Client: The target is a nonstructural protein from unclassified Microviridae.

Its sequence, possibly a single domain: MHRKRVTMIQKMFSIYDQKSGTFHVPFFKPTHGEAERDFRSAVNDPKSTLNQYPDDFDLYYLGEYDSNVGKFAPLDSPNHCLKAVQCVNPKPLQN

The starting minibinder: MIEVKYGKGRAVLMPDGKIIVKYKNIELVFKNISAVEIYVLMIKNSPGPMKEIYKVLKKLLKKVN

Predicted starting complex, target first:
């Protein structure tokens, strides 16, 4: 099996900070599933601000990059994917 | 002002708290160190130029503790 091209990463995402009213620096993931999985993992990292203030952050999908022609195709508006608060794992039950 | 270099990448923590990272033609500006901490978690497995940006940002985070 030949190695495929690195250009498989085509979808652009960002994290919106409700307190600042701004989107963070965007990043690319190959699929929605991978973006959501990585976001979920970051939310559950106890060192991250996403874990400490999950009500403040949301994952958005911004558009796609076509690596064959070097063009970005933005959505008309960012599409909401996940709220960080929805991603927080429950703590083990004590009761 | 704190500056780190890694390979062809450079990252600077400015006095106002912003972080500027440069790698070749790419320049990214982060509003504060917390935004960088989040960003590196999202890009740590990225290939190509983002891999180098990840490395220089990780180096900055180590220096600012």

Consultant: All structures and binding effects here are computed predictions, not experimental measurements.

Client: What does K58E do in the binder?

Consultant: It is predicted to leave binding about the same. Position 58, in the binder's second helix, makes no lasting contact with the target as lysine or glutamate, which probably explains why reversing the charge matters so little. The starting design remains the incumbent, the best so far and the basis for the next variant.

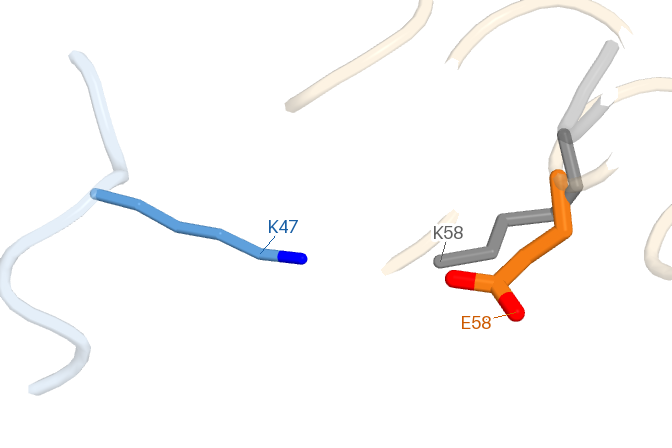
K58E with target Lys47, showing the old side chain in gray, the new one in orange and the target in blue. Dashes in these pictures mark polar contacts in a single prediction; the discussion ignores those that don't recur across predictions.

Client: And P15D+M50Q?

Consultant: This variant comes out ahead in the prediction and becomes the incumbent. In the binder's second helix, Met50 has no steady partner, whereas Gln50 rests against target Phe28 and hydrogen-bonds to its backbone, a natural job for an amide. Binder Tyr39 meanwhile loses its hydrogen bond to the backbone of target Pro26. Loop position 15 holds no contact either way, so Gln50 is the likelier contributor, though the two substitutions are not separated.

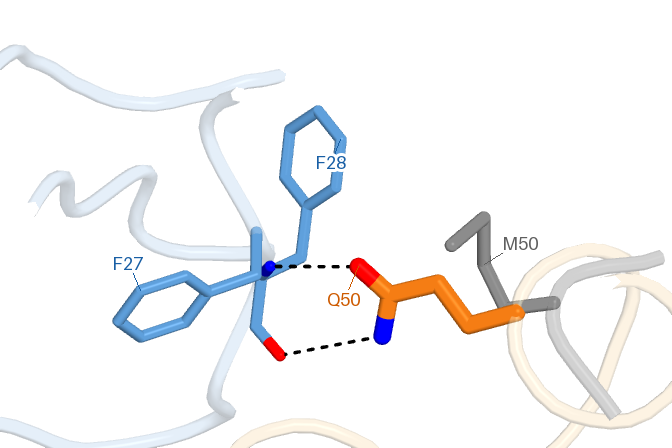
M50Q with target Phe27 and Phe28.

Client: How does S34E+Q50F compare?

Consultant: It is predicted to bind worse, so the incumbent stays. Binder Phe50 still lies against target Phe28, but its ring cannot make the backbone hydrogen bond. That loss may be the cost, even with the bond from binder Tyr39 to target Pro26 restored. Position 34, in the first helix, only grazes target Thr49 as serine or glutamate.

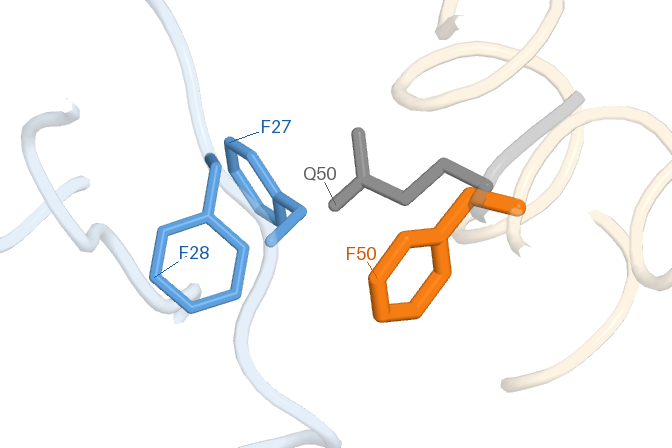
Q50F with target Phe27 and Phe28.

Client: What about A35L?

Consultant: That is expected to reduce affinity sharply, and it is dropped. Ala35, in the binder's first helix, just brushes target His24. Leucine presses against that histidine, and the bond from binder Tyr39 to target Pro26 returns, but binder Lys31 loses its hydrogen bond to target Ser20. The added bulk may shift how the binder sits.

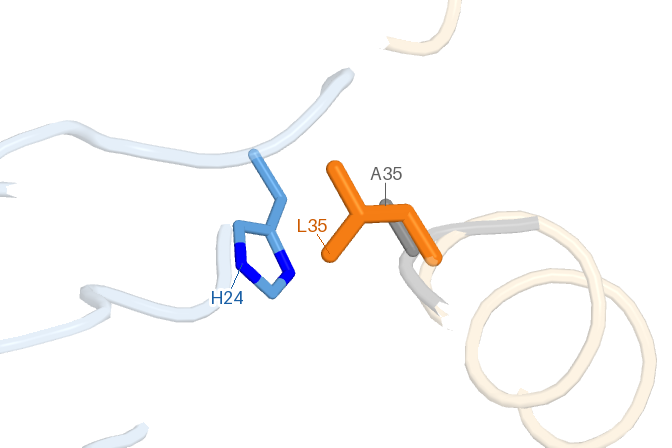
A35L with target His24.

Client: What happens with V29P+M42E?

Consultant: It falls far behind in the prediction and is discarded. In the incumbent, Met42 of the first helix nestles among target residues including Phe27, Asp38 and Phe39, while its backbone hydrogen-bonds to target Lys29. Binder Val29, in the fourth strand, skims target Val25. The variant cannot be placed reliably on the target, so its contacts are unknown. A carboxylate among aromatic rings and beside an aspartate could be costly, and so could a proline interrupting a strand.

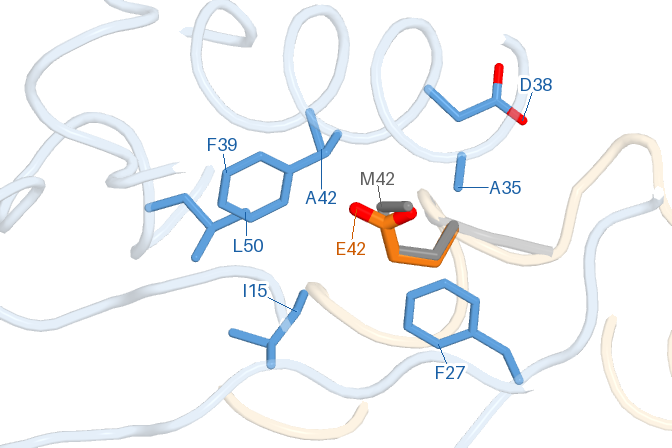
M42E with target Ile15, Phe27, Asp38, Phe39 and their neighbors.

Client: How does S34P+Y39H fare?

Consultant: The pair is predicted to strengthen binding, and both substitutions carry forward. Binder Pro34 settles against target Thr49, which serine hardly reaches, and binder His39 keeps the tyrosine's contacts with target Val25 and Phe27. Proline often suits the start of a helix, and histidine offers a smaller flat ring, but either change could account for the gain.

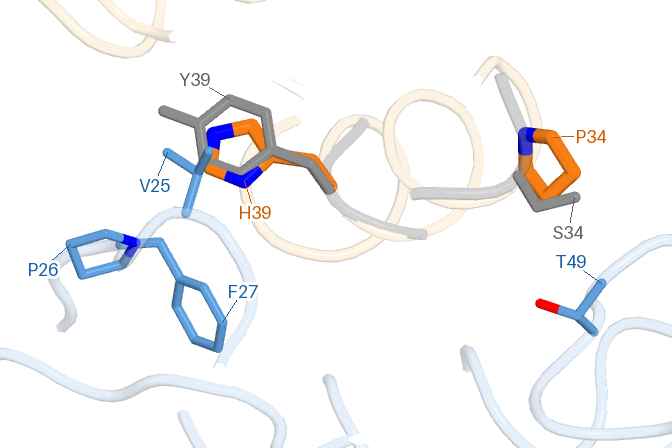
S34P+Y39H with target Val25, Pro26, Phe27 and Thr49.

Client: And V40A+K62E?

Consultant: Predicted binding is essentially unchanged, so the incumbent stands. Neither position, in the first and second helices respectively, engages the target steadily before or after. Target Thr49 trades its contact with binder Pro34 for one with Ile38, and binder Leu41 loses touch with target Asp45, with no evident net effect.

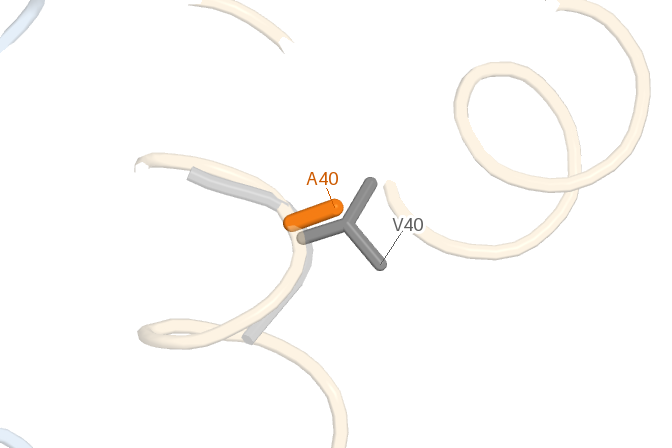
V40A, with no target residue near enough to be drawn.

Client: What does L28F+L41N give?

Consultant: It is predicted to diminish binding and is set aside. Position 28, in the fourth strand, meets target Val25 with either side chain. In the first helix, binder Leu41 leans on target Ala42 and Asp45, while Asn41 only skims target Ala42 and Ser48. Binder Glu37 gains contact with target Ser48 and hydrogen bonds to target Thr49, apparently too little to compensate. Losing leucine's nonpolar surface is a plausible cause, although the bulkier Phe28 in the binder may contribute.

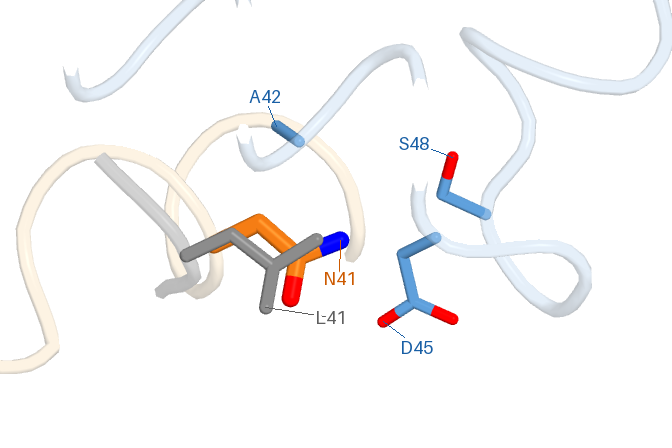
L41N with target Ala42, Asp45 and Ser48.

Client: What about V12T?

Consultant: It comes out level in the prediction and is not adopted. Position 12, in the second strand, has no stable target contact as valine or as the similarly shaped threonine. Binder Pro34 loses its contact with target Thr49 at no clear cost.

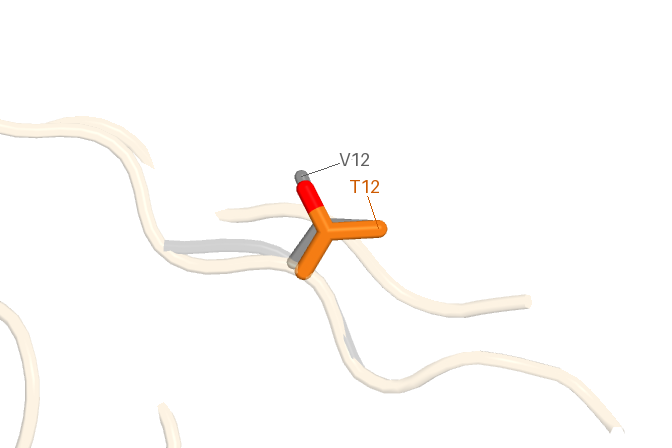
V12T, with no target residue close enough to show.

Client: And F30H+S46A?

Consultant: Expected affinity stays about the same, and so the incumbent remains. In the binder's fourth strand, His30 covers target Val25 as Phe30 does, suggesting that another flat ring can serve. In a binder loop, Ala46 gives up the serine's faint contacts with target Phe28 and Lys29. Binder Ala35 gains contact with target His24, while binder His39 parts from target Phe27.

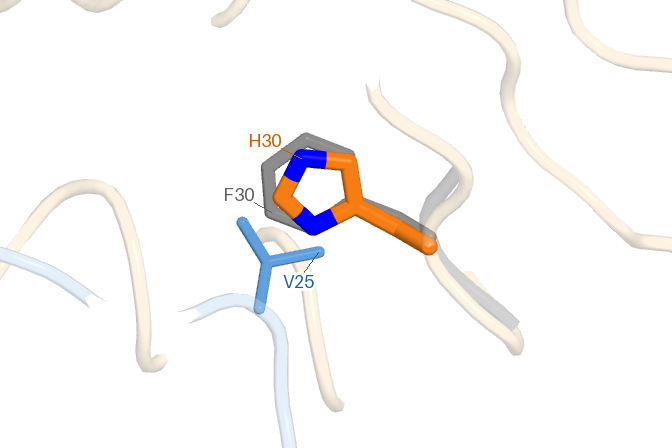
F30H with target Val25.

Client: How about F30L?

Consultant: Leucine is predicted to weaken binding, so binder Phe30 stays. Leu30 still contacts target Val25, and binder His39 loses target Phe27. That same loss accompanies F30H+S46A without a penalty, so the contacts do not explain the difference. One possibility is that position 30 prefers a ring to a branched side chain.

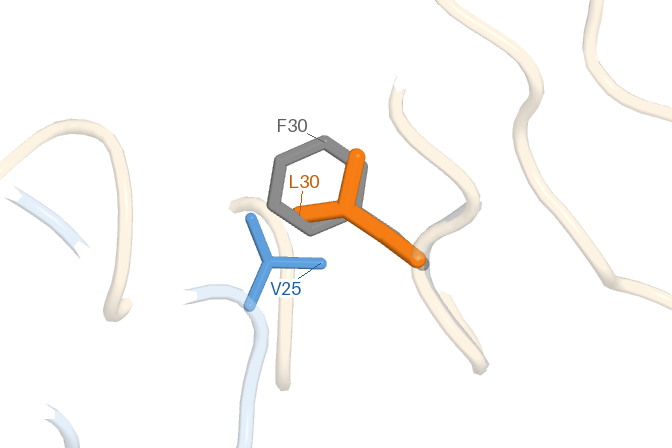
F30L with target Val25.

Client: What does E37Y do?

Consultant: It is expected to enhance affinity, and this variant becomes the incumbent. Glu37, in the binder's first helix, scarcely reaches target Lys47. Tyr37 lies along the target loop at Asp45, Lys47 and Ser48 and hydrogen-bonds to Asp45. A broad ring with a hydroxyl probably suits this loop better than a negative charge near an aspartate. The gain comes despite binder Ile43 losing contact with target Phe27.

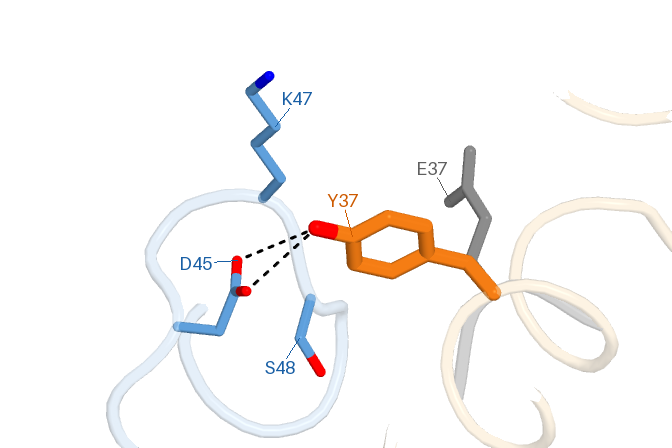
E37Y with target Asp45, Lys47 and Ser48.

Client: How does I38L+M42I compare?

Consultant: It is predicted to bind much worse, and neither substitution is kept. In the first helix, binder Leu38 retains the isoleucine's contact with target Leu50 and adds target Ile15. Binder Ile42 also meets Ile15 and keeps target Phe27 and the backbone bond to target Lys29, but loses target Asp38 and Phe39. Binder Ser46 gains a hydrogen bond to target Lys29, while binder Lys31 loses its bond to target Ser20. Methionine's long, flexible chain may reach where isoleucine cannot, though Leu38 could share the blame.

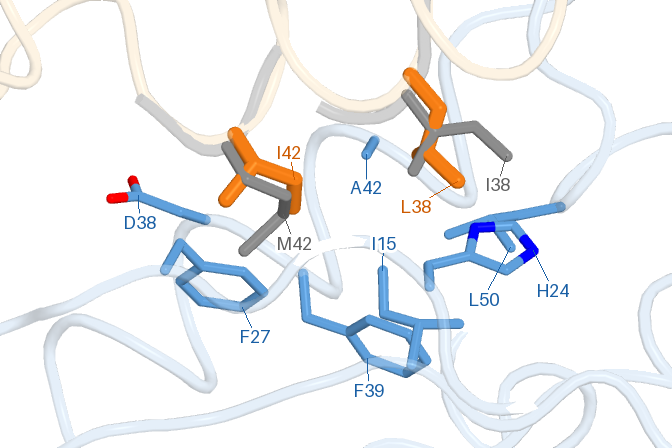
I38L+M42I with target Ile15, Phe27, Asp38, Phe39, Leu50 and their neighbors.

Client: And Q50R?

Consultant: Arginine comes out behind in the prediction, so binder Gln50 remains. Arg50 makes only glancing contact with target Phe28 and lacks the hydrogen bond to its backbone. Arginine can donate hydrogen bonds too, so glutamine's length and geometry seem to matter.

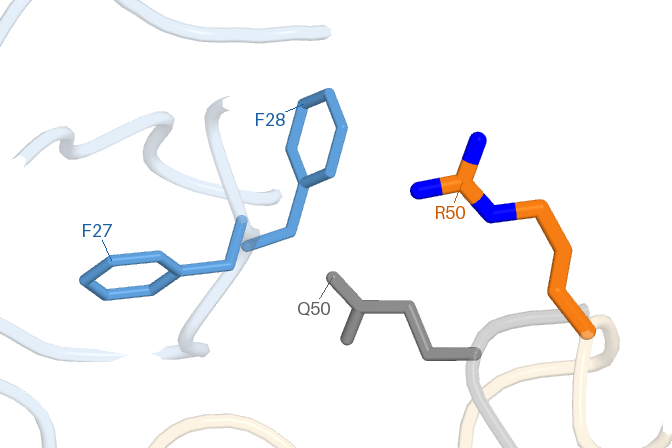
Q50R with target Phe28.

Client: What happens with Y37E+H39I?

Consultant: Together they are predicted to weaken binding greatly, and the incumbent holds. Binder Glu37 gives up the tyrosine's hydrogen bond and close fit to the loop, leaving a light touch on target Lys47. Binder Ile39 keeps target Phe27 but loses Val25. New contacts from binder Ile38 to target His24 and Phe57 do not rescue the variant. Undoing E37Y presumably explains part of the drop, and losing the ring at 39 may add to it.

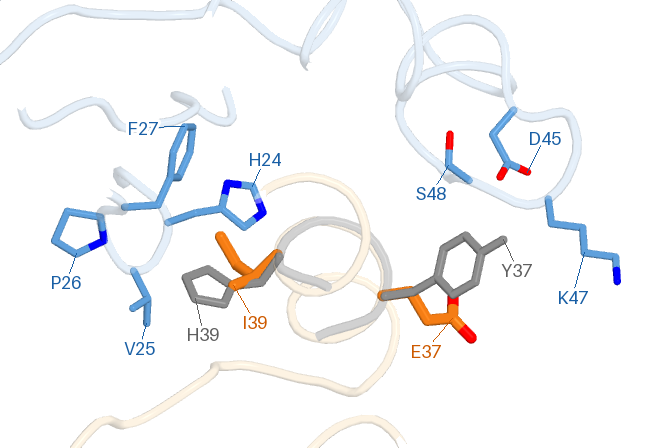
Y37E+H39I with target Val25, Phe27, Asp45, Lys47, Ser48 and their neighbors.

Client: What about I38Q+Q50N?

Consultant: This variant is expected to reduce affinity severely and is not retained. Binder Gln38 keeps target Leu50, adds target Ile15 and hydrogen-bonds to target His24, and binder Ser46 gains a bond to target Lys29. Even so, an amide among nonpolar side chains may cost more in lost hydration than it recovers. Binder Asn50, one carbon shorter than glutamine, loses the backbone bond to target Phe28 and hardly meets that residue. Either substitution could be responsible.

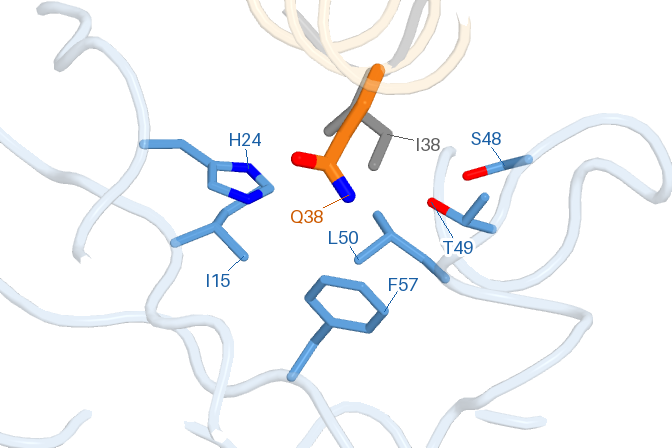
I38Q with target Ile15, His24, Leu50 and their neighbors.

Client: How does Y6K+Y37E fare?

Consultant: The pair is predicted to diminish binding, leaving the incumbent in place. Position 6, in the first strand, has no persistent target contact with either residue. Binder Glu37 again loses the tyrosine's hold on target Asp45, Lys47 and Ser48, merely brushing Lys47. That agrees with the result for E37Y alone, though an effect of Y6K on the binder's fold cannot be excluded.

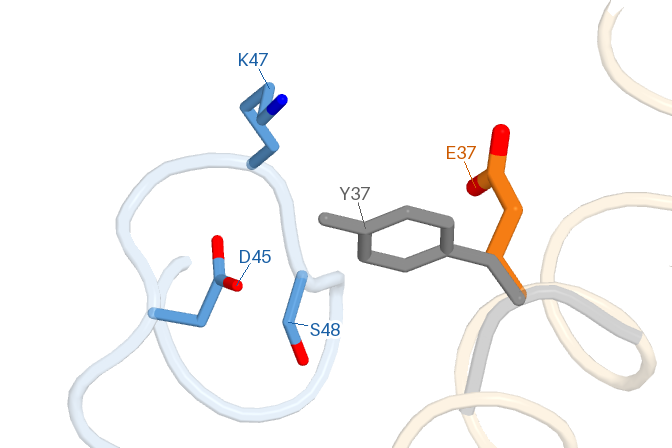
Y37E with target Asp45, Lys47 and Ser48.

Client: And F30L+I38N?

Consultant: It comes out far behind in the prediction and is dropped. Binder Leu30 keeps target Val25, while binder Asn38 keeps target Leu50 and adds a hydrogen bond to target Thr49. F30L alone carries a smaller penalty on an earlier incumbent, so I38N probably adds to the loss. As with glutamine, a new hydrogen bond seems a poor trade for isoleucine's nonpolar bulk.

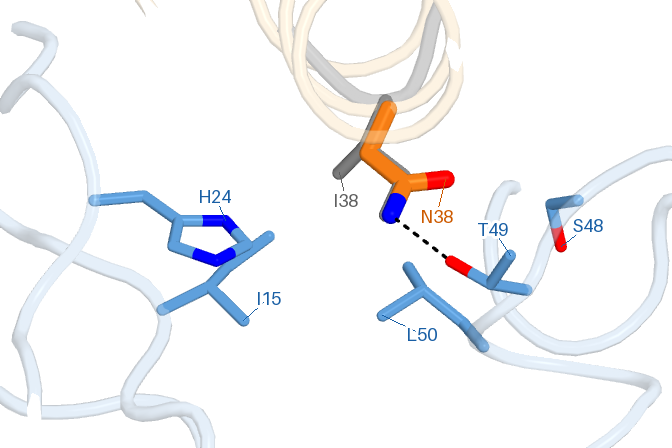
I38N with target Ile15, His24, Ser48, Thr49 and Leu50.

Client: Which design is best overall?

Consultant: The one carrying P15D+S34P+E37Y+Y39H+M50Q. It is predicted to bind far better than the starting design, and its interface is modelled with confidence.

Its sequence: MIEVKYGKGRAVLMDDGKIIVKYKNIELVFKNIPAVYIHVLMIKNSPGPQKEIYKVLKKLLKKVN

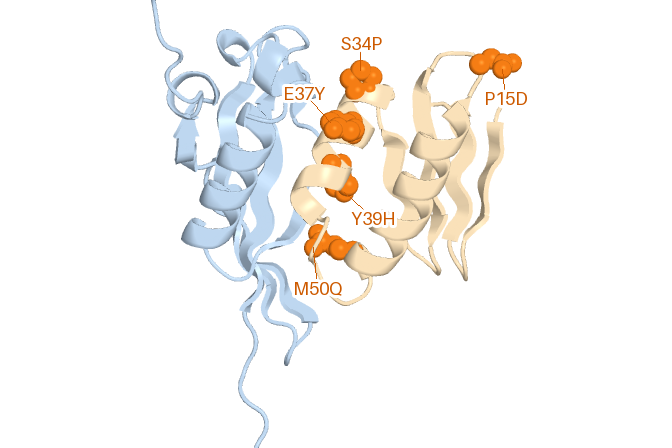
The whole final complex, with the target pale blue, the binder pale orange and side chains that differ from the start as orange spheres.

Client: So what does this target want from a binder?

Consultant: The predictions favor a nonpolar core on the binder's first helix: Ile38 against target Leu50, Leu41 against target Ala42 and Asp45, and a long, flexible Met42 reaching target Phe27, Asp38 and Phe39, its backbone bonded to target Lys29. The evidence for these comes from paired substitutions. Binder Leu28, Phe30 and His39 gather around target Val25, with His39 also meeting target Phe27. Rings appear preferable at 30 and 39, and Pro34 is favored in combination with His39.

Around that core, the predictions favor well-placed polar groups. Binder Tyr37, the one gain traced to a single substitution, covers the target loop and bonds to its Asp45. Binder Gln50 has the reach to bond to the backbone of target Phe28. Binder Lys31 forms a salt bridge with target Asp17 and a hydrogen bond with target Ser20, though no variant replaces it.

On the binder, the predictions argue against leucine at 30 or 35, glutamate at 37 and arginine at 50. Less directly, they disfavor polar side chains at 38 or 41, charge or branching at 42, isoleucine at 39, proline at 29, and phenylalanine or asparagine at 50. Variants that change only positions without target contact make little predicted difference, and an added contact is no assurance of a gain.